# Side-chain substitutions in a minibinder designed against an ATPase

## The sequences and the site

The target, an ATPase or possibly one domain of it: MKQRSQSERVRPARWSPFAVEPIHNRYRQPDKAPAASCCPVCGAVYLKGRWLWRSPPPGATSLICSACQRAADQMPAARIHLSGDFEAAHREEILTLARHREADLRADHPMERIMAVESTSSGTDILTTGFHLARDIGHAIHHAFHGHLTFDYGNAETELHVKWSR

The starting design, a minibinder of 86 residues: SRAEELKREMERVFREYLPRVEEAARRGDVEEAERLYREAKAELKALMFQALIEANNMAKDEIRELFRIYVSYLNSLRRARRRAKQ

Backbone model:
């Protein structure tokens, strides 16, 4: 189907079924994002270089946001690995704290989300769409429960790998 | 509706591939599980991309539901593939 150029017309050029597994940097904001865009998945609006929770202005085009692209491609920006006997015994309390931090940060930073929480043989992984959330969660857990916290600013599949154990 | 058609197509892909990924995983056939996962992901991604192309012809709630289903199916397939490596 051929579509005409309109302010509501969307071609998410960076997200294609023909792409090979994406490298991490393709989730950066496009060099020439339209002046106003709205994510058709989550509803966040891109204005003046920022994603915001607001009503789309008249004439906003559709552009899938980086958080939804990462979720769709299963390419998190950060991984938080939680391990240890204390973690195992207090997992639900720790995850509740993580969700509270997500809720607080997401209000002003729409691209920062938890995209998955997964049990592993050694503990729990929290995967996020933004590294600021992962760092904030790591610090919050360490503040509340102490333990050993490290941050590895990575090179591989993620921008940040947070490890916490107790 | 168009959203329902896309939901049915996503479900068809999921039902076709999930047992095959699980079978490869049970055999420990990591390469086959990975191949099947990539094929399923490509088909599901094409359907989700089609939904985004047609977004102006669907309610926002319908697009959000399609995305939720798409991600849910991918998560299930990824978990099944991961079992091949255990």
């Amino acid at each position: 189907m051929k579509q005409r150029s309109q302010s509501e017309r969307v071609r998410p050029a960076r997200w294609s079924p023909f792409a090979v597994e994406p490298i991490h940097n393709r989730y950066r904001q496009p060099d020439k994002a339209p002046a106003a865009s709205c994510c058709p998945v989550c509803g966040a609006v891109y204005l003046k270089g920022r994603w915001l929770w607001r009503s789309p202005p008249p004439g906003a085009t559709s552009l899938i946001c980086s958080a939804c692209q990462r979720a769709a491609d299963q390419m998190p920006a950060a991984r938080i690995h939680l391990s240890g006997d204390f973690e195992a015994a207090h997992r639900e309390e720790i995850l509740t704290l993580a969700r509270h931090r997500e809720a607080d940060l997401r209000a002003d930073h729409p691209m920062e989300r938890i995209m998955a929480v997964e049990s592993t043989s050694s503990g729990t992984d929290i995967l996020t769409t933004g590294f600021h959330l992962a760092r904030d969660i790591g610090h919050a857990i360490h503040h509340a429960f102490h333990g050993h916290l490290t941050f590895d600013y990575g090179n591989a599949e993620t921008e940040l790998h947070v490890k916490w154990s107790r | 509706s168009r959203a329902e058609e896309l939901k049915r197509e996503m479900e068809r892909v999921f039902r076709e591939y999930l047992p095959r990924v699980e079978e490869a995983a049970r055999r420990g056939d990591v390469e086959e599980a990975e191949r099947l996962y990539r094929e399923a992901k490509a088909e599901l991604k094409a359907l989700m991309f089609q939904a985004l192309i047609e977004a102006n012809n669907m309610a926002k709630d319908e697009i959000r539901e399609l995305f939720r289903i798409y991600v849910s199916y991918l998560n299930s397939l990824r978990r099944a593939r991961r079992r091949a490596k255990q």

The site combined several elements of the target: a helical stretch carrying Cys68, Ala71, Ala72 and Asp73, loop residues including Pro40, Val41, Ile64 and Gln74, and strand residues including Met115, Glu118, Ser119 and Asp125. Plausible as they may be, the structures and binding effects described here were computed, not measured.

The starting design met the target with its second and third helices. On the second, Lys41 and Lys45 formed salt bridges with the target's Glu21 and Asp73, respectively, while Met48, Phe49 and Leu52 gathered around the target's Trp15. On the third, Phe67, Tyr70 and Leu74 lay along the target's helical stretch and adjoining loops, Asn75 hydrogen-bonded to the target's Gln74, and Arg78 and Arg82 paired with its Glu118. Each variant was made from the working design, meaning the best one up to that point, and compared with it.

## Valine in place of Ala55

With valine in place of the binder's Ala55, predicted affinity was essentially unchanged. The alanine, in a loop, had no consistent contact with the target, and valine only grazed the target's Val10, Pro40 and Ser62. The binder's Lys45 also no longer lay near the like-charged Arg26 of the target. The added methyl groups probably buried too little surface to matter, and the starting design remained the working design.

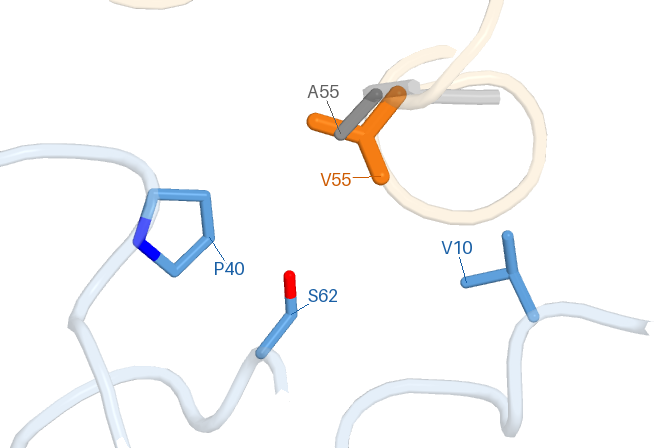
Valine in place of the binder's Ala55 (old side chain gray, new one orange), with the target's Val10, Pro40 and Ser62 in blue. Throughout, dashed lines are the polar contacts of just the one model drawn; the text follows the consensus of the predictions, so the two can differ.

## Aspartate in place of Phe49

Aspartate in place of the binder's Phe49 weakened the modelled interaction. The phenylalanine, on the second helix, had rested against the target's Pro12, Trp15 and Pro17, whereas the variant could not be placed reliably on the target. One possible reason was that a carboxylate is costly to withdraw from water, and these largely nonpolar rings offered no opposite charge in return. Phe49 was retained.

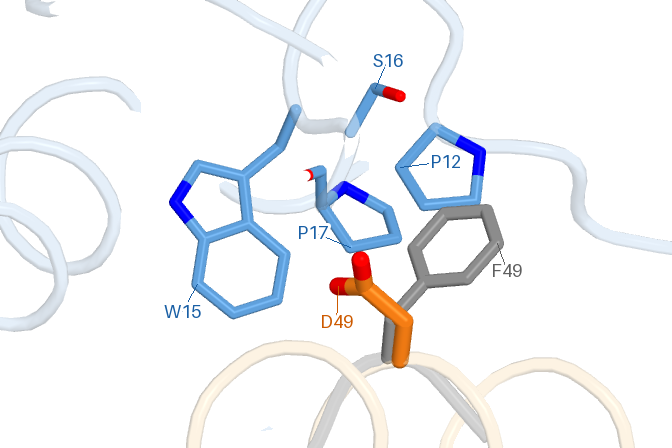
Aspartate in place of Phe49, laid onto the earlier design's pose, with the target's Pro12, Trp15, Ser16 and Pro17.

## Alanine in place of Tyr37 and asparagine in place of Leu74

A variant carrying both alanine in place of Tyr37 and asparagine in place of Leu74 had lower predicted affinity. These binder residues had approached the target's Gln74 from different helices, Tyr37 only brushing it and Leu74 sitting firmly against it. Without them, the binding arrangement became uncertain. A smaller side chain at one position and a polar one at the other may have left Gln74 poorly covered, but their effects could not be separated. Neither was adopted.

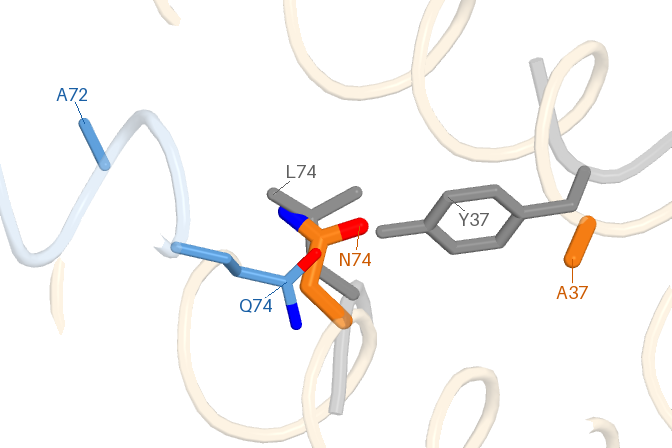
Alanine in place of Tyr37 and asparagine in place of Leu74, with the target's Ala72 and Gln74.

## Tyrosine in place of Lys45

The modelled interaction was weaker with tyrosine in place of the binder's Lys45. Lysine had lain against the target's Trp15 and Pro17 and formed a salt bridge with its Asp73, although it also came close to the positive Arg26. No dependable model of the complex emerged for the variant. Tyrosine would remove that repulsion but also the salt bridge, which suggested that a flexible, positive side chain suited this spot better than a neutral ring. The lysine stayed.

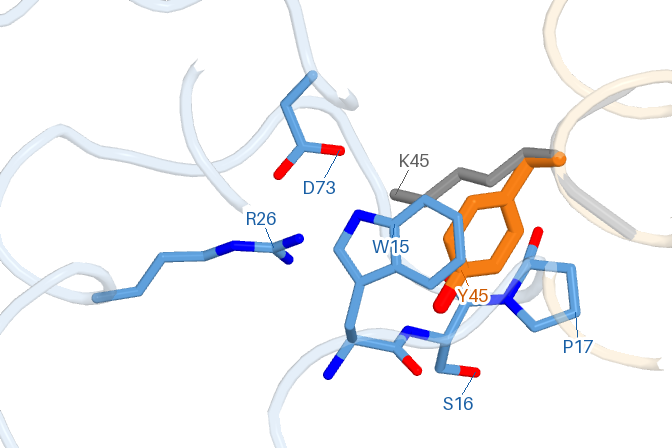
Tyrosine in place of Lys45, laid onto the earlier design's pose, with the target's Trp15, Ser16, Pro17, Arg26 and Asp73.

## Tryptophan in place of Leu52

Predicted affinity fell with tryptophan in place of the binder's Leu52. The leucine had nestled among the target's Trp15, Pro40 and Ile64, and the variant's position on the target was left unresolved. Both side chains are hydrophobic, so size and shape were the likelier problem: a broad, rigid indole may not have fitted the space that leucine occupied. The substitution was discarded.

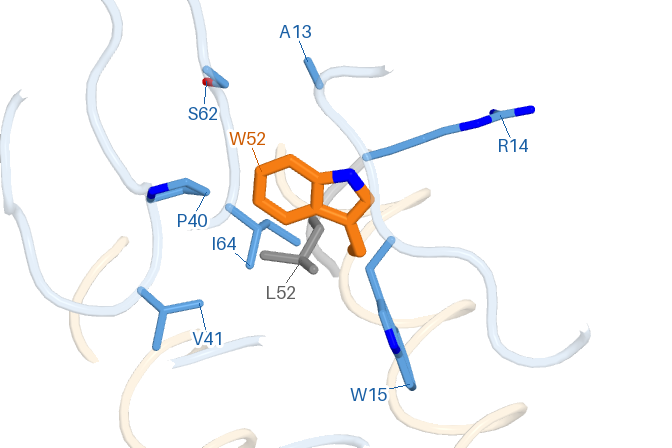
Tryptophan in place of Leu52, with the target's Ala13, Arg14, Trp15, Pro40, Val41, Ser62 and Ile64.

## Glutamate in place of Arg68 and glutamine in place of Arg79

Together, glutamate in place of Arg68 and glutamine in place of Arg79, both on the binder's third helix, strengthened the modelled interaction. Neither arginine had engaged the target consistently, and Glu68 did not either. Gln79, however, settled against the target's Glu118 and hydrogen-bonded to the backbone of its Ser119.

An amide is well suited to pairing with exposed strand backbone, making this a plausible source of the gain. The substitutions also made the binder less positive, however, and neither was tested alone. Both entered the working design.

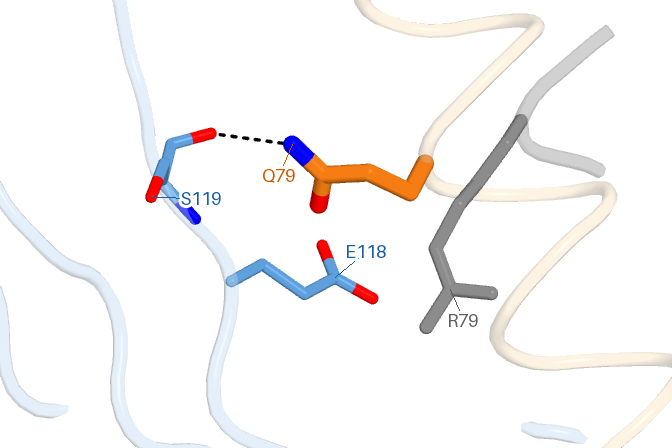
Glutamine in place of the binder's Arg79, with the target's Glu118 and Ser119.

## Arginine in place of Ala42

Arginine in place of the binder's Ala42 made no appreciable difference to predicted affinity. Although this second-helix position neighbored the interface residue Lys41, neither side chain maintained contact with the target. The added charge apparently had no partner within reach, and the working design kept its alanine.

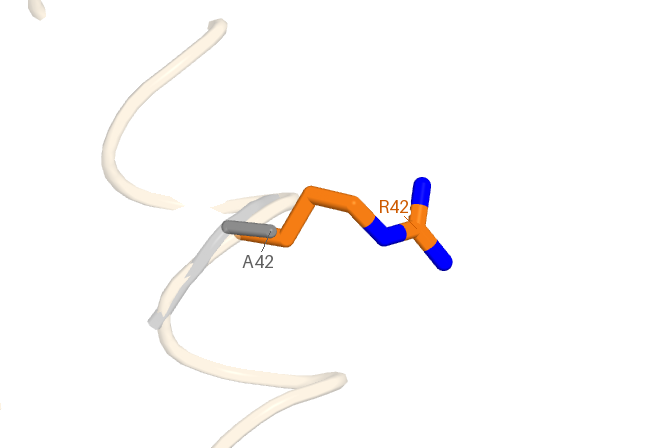
Arginine in place of Ala42, with no target residue close enough to be drawn.

## Glutamate in place of Arg78

Glutamate in place of the binder's Arg78 made the modelled interaction far weaker. In the working design, this third-helix arginine hydrogen-bonded to the target's Gln74 and lay against its Glu118, forming a salt bridge with it. The variant had no well-defined binding mode. Reversing the charge would remove the bridge and bring carboxylates face to face, and either effect could have contributed. Arg78 was kept.

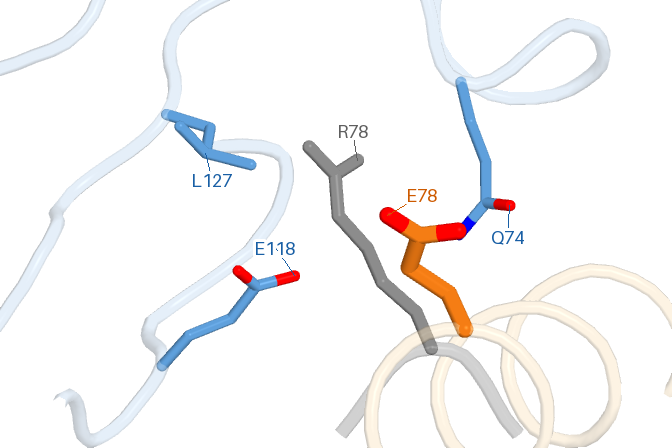
Glutamate in place of Arg78, with the target's Gln74, Glu118 and Leu127.

## Isoleucine in place of Tyr70

With isoleucine in place of the binder's Tyr70, predicted affinity was lower. The tyrosine, on the third helix, had covered the target's Ala72 and hydrogen-bonded to its backbone. Isoleucine, shorter and without a hydroxyl, made no lasting contact with the target, although this did not establish that the lost contacts caused the decline. It was not carried forward.

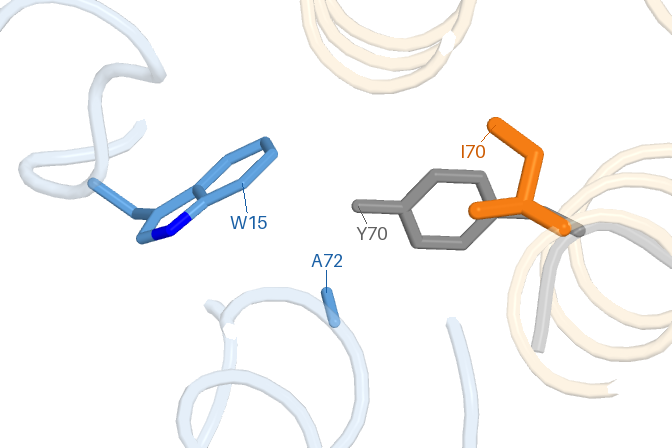
Isoleucine in place of Tyr70, with the target's Trp15 and Ala72.

## Leucine in place of Arg78

Predicted affinity dropped sharply with leucine in place of the binder's Arg78. Leucine could offer neither the salt bridge to the target's Glu118 nor the hydrogen bond to its Gln74, and the complex could not be modelled with confidence. Because leucine is uncharged, repulsion was evidently not required for a large loss here, which pointed to the value of arginine's own interactions. The working design was unchanged.

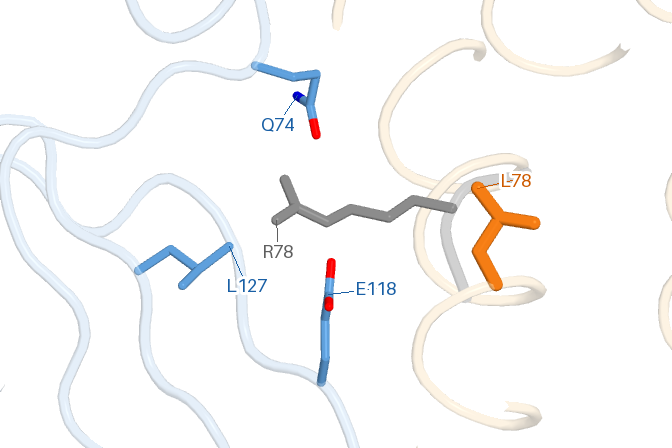
Leucine in place of Arg78, laid onto the earlier design's pose, with the target's Gln74, Glu118 and Leu127.

## Histidine in place of Arg78

Histidine in place of the binder's Arg78 greatly weakened the modelled interaction. Again the binder found no reliable placement. Histidine can form hydrogen bonds, but it is shorter than arginine and mostly uncharged at neutral pH. Taken with glutamate and leucine, it suggested that engaging the target's Gln74 and Glu118 required reach and positive charge as well as polarity. The arginine remained.

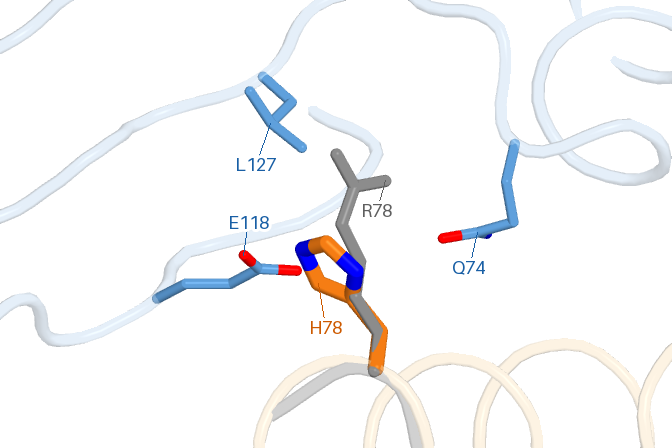
Histidine in place of Arg78, laid onto the earlier design's pose, with the target's Gln74, Glu118 and Leu127.

## Valine in place of Tyr70

Valine in place of the binder's Tyr70 raised predicted affinity. Like isoleucine, it gave up both the hydrogen bond and the packing at the target's Ala72 and gained no regular contact. The binder's Lys45 also ceased to rest on the target's Trp15. The contacts explained neither the gain nor why such similar side chains had opposite effects, but tyrosine's interactions were evidently dispensable. Val70 joined the working design.

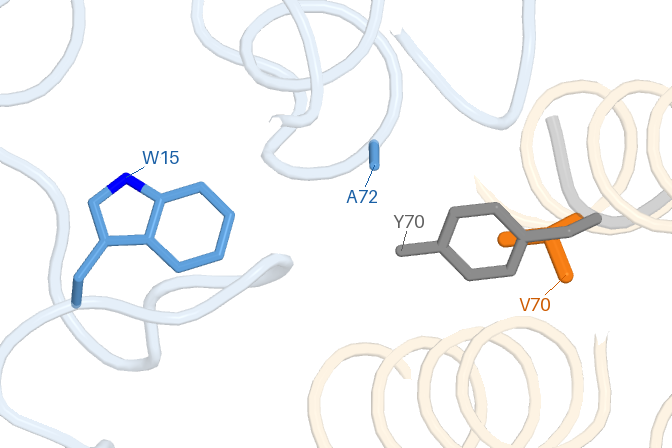
Valine in place of Tyr70, with the target's Trp15 and Ala72.

## Tyrosine in place of Phe67

The modelled interaction became much weaker with tyrosine in place of the binder's Phe67. The phenylalanine, on the third helix, had fitted against the target's Val41, Cys68, Ala71 and Ala72, while the variant yielded no trustworthy docked structure. Since tyrosine differs only by a hydroxyl, this nonpolar patch probably lacked either room for that group or a hydrogen-bonding partner for it. Phe67 was retained.

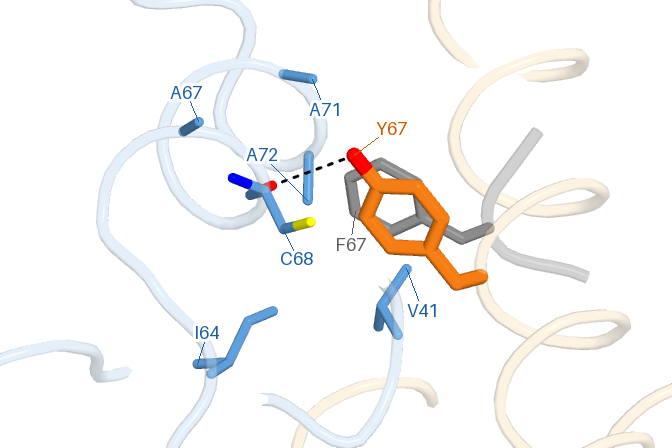
Tyrosine in place of Phe67, with the target's Val41, Ile64, Ala67, Cys68, Ala71 and Ala72.

## Phenylalanine in place of Val70

Predicted affinity was higher with phenylalanine in place of the binder's Val70. Where valine had stood clear of the target, the ring reached the target's Ala72, recovering the packing that tyrosine had provided without its hydrogen bond. This added nonpolar contact may have helped, although contact with Ala72 could not account for the whole series, in which valine had surpassed tyrosine. Phe70 was carried forward.

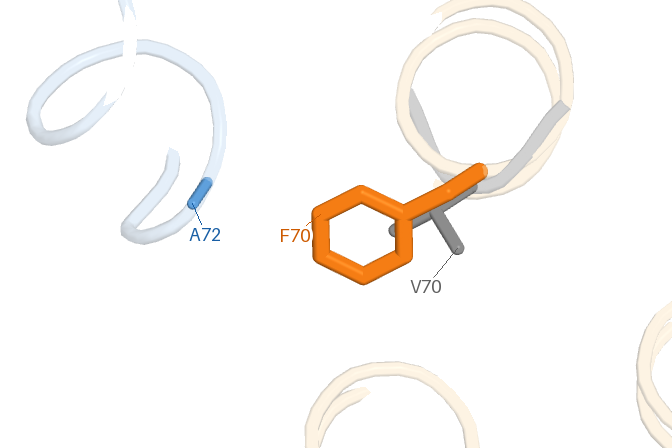
Phenylalanine in place of Val70, with the target's Ala72.

## Serine in place of Phe49

Serine in place of the binder's Phe49 made the modelled interaction stronger. By this stage the phenylalanine no longer held its original contacts with the target, and serine formed none, so contacts did not explain the gain. A small polar residue may simply have suited a position that had left the interface. The earlier aspartate differed both in carrying a charge and in replacing a ring that still touched the target. Ser49 was adopted.

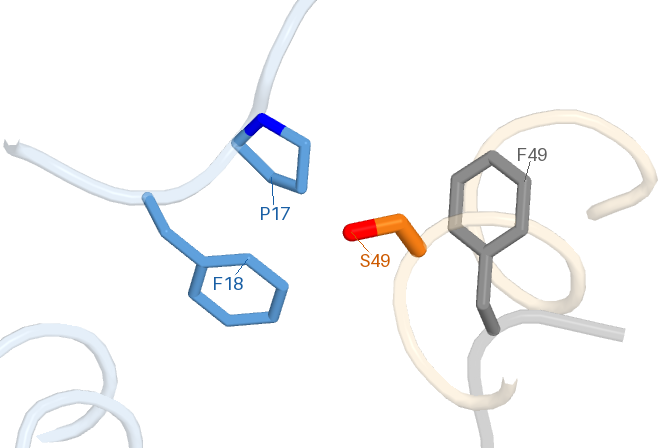
Serine in place of Phe49, with the target's Pro17 and Phe18.

## The final design

The best design overall carried serine in place of Phe49, glutamate in place of Arg68, phenylalanine in place of Tyr70 and glutamine in place of Arg79. Its predicted affinity was far higher than that of the starting design, and its interface was modelled with confidence.

The final sequence: SRAEELKREMERVFREYLPRVEEAARRGDVEEAERLYREAKAELKALMSQALIEANNMAKDEIRELFEIFVSYLNSLRQARRRAKQ

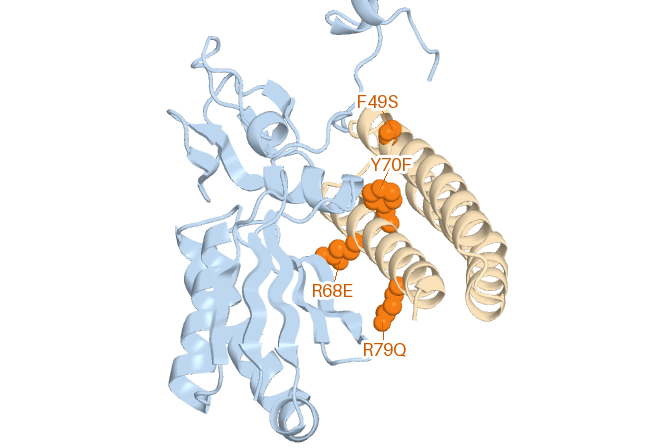
The whole final complex, with the target pale blue, the binder pale orange and the side chains that differ from the start as orange spheres.

## What the predictions favored

The predictions favored an interface carried mainly by the binder's third helix. At its nonpolar end, they favored Phe67 against the target's Val41, Cys68, Ala71 and Ala72, and Phe70 against Ala72. The binder's Val71 and Leu74 continued this surface over the target's Ala71 and Gln74.

At the polar end, they favored a long, positive side chain at binder position 78, with arginine facing the target's Glu118. The binder's Asn75 hydrogen-bonded to the target's Gln74 and the backbone of Met115, and Gln79 to the backbone of Ser119. The binder's Arg82 bridged to the target's Glu118 and Asp125, despite lying near the target's Arg79. Of these supporting residues, Asn75 and Arg82 were never varied, and Gln79 was introduced only alongside Glu68.

On the binder's second helix, the predictions favored Lys45, which paired with the target's Asp73 while Lys41 bonded to the backbone of that residue, and the moderately sized Leu52 against the target's Pro40 and Ile64. The original packing around the target's Trp15 was absent from the final interface, and serine was preferred at binder position 49 once its contacts had gone.

The binder substitutions most clearly to be avoided were glutamate, leucine or histidine at position 78 and tyrosine at 67. The predictions also disfavored tyrosine at 45, aspartate at 49, tryptophan at 52, isoleucine at 70, and alanine at 37 combined with asparagine at 74.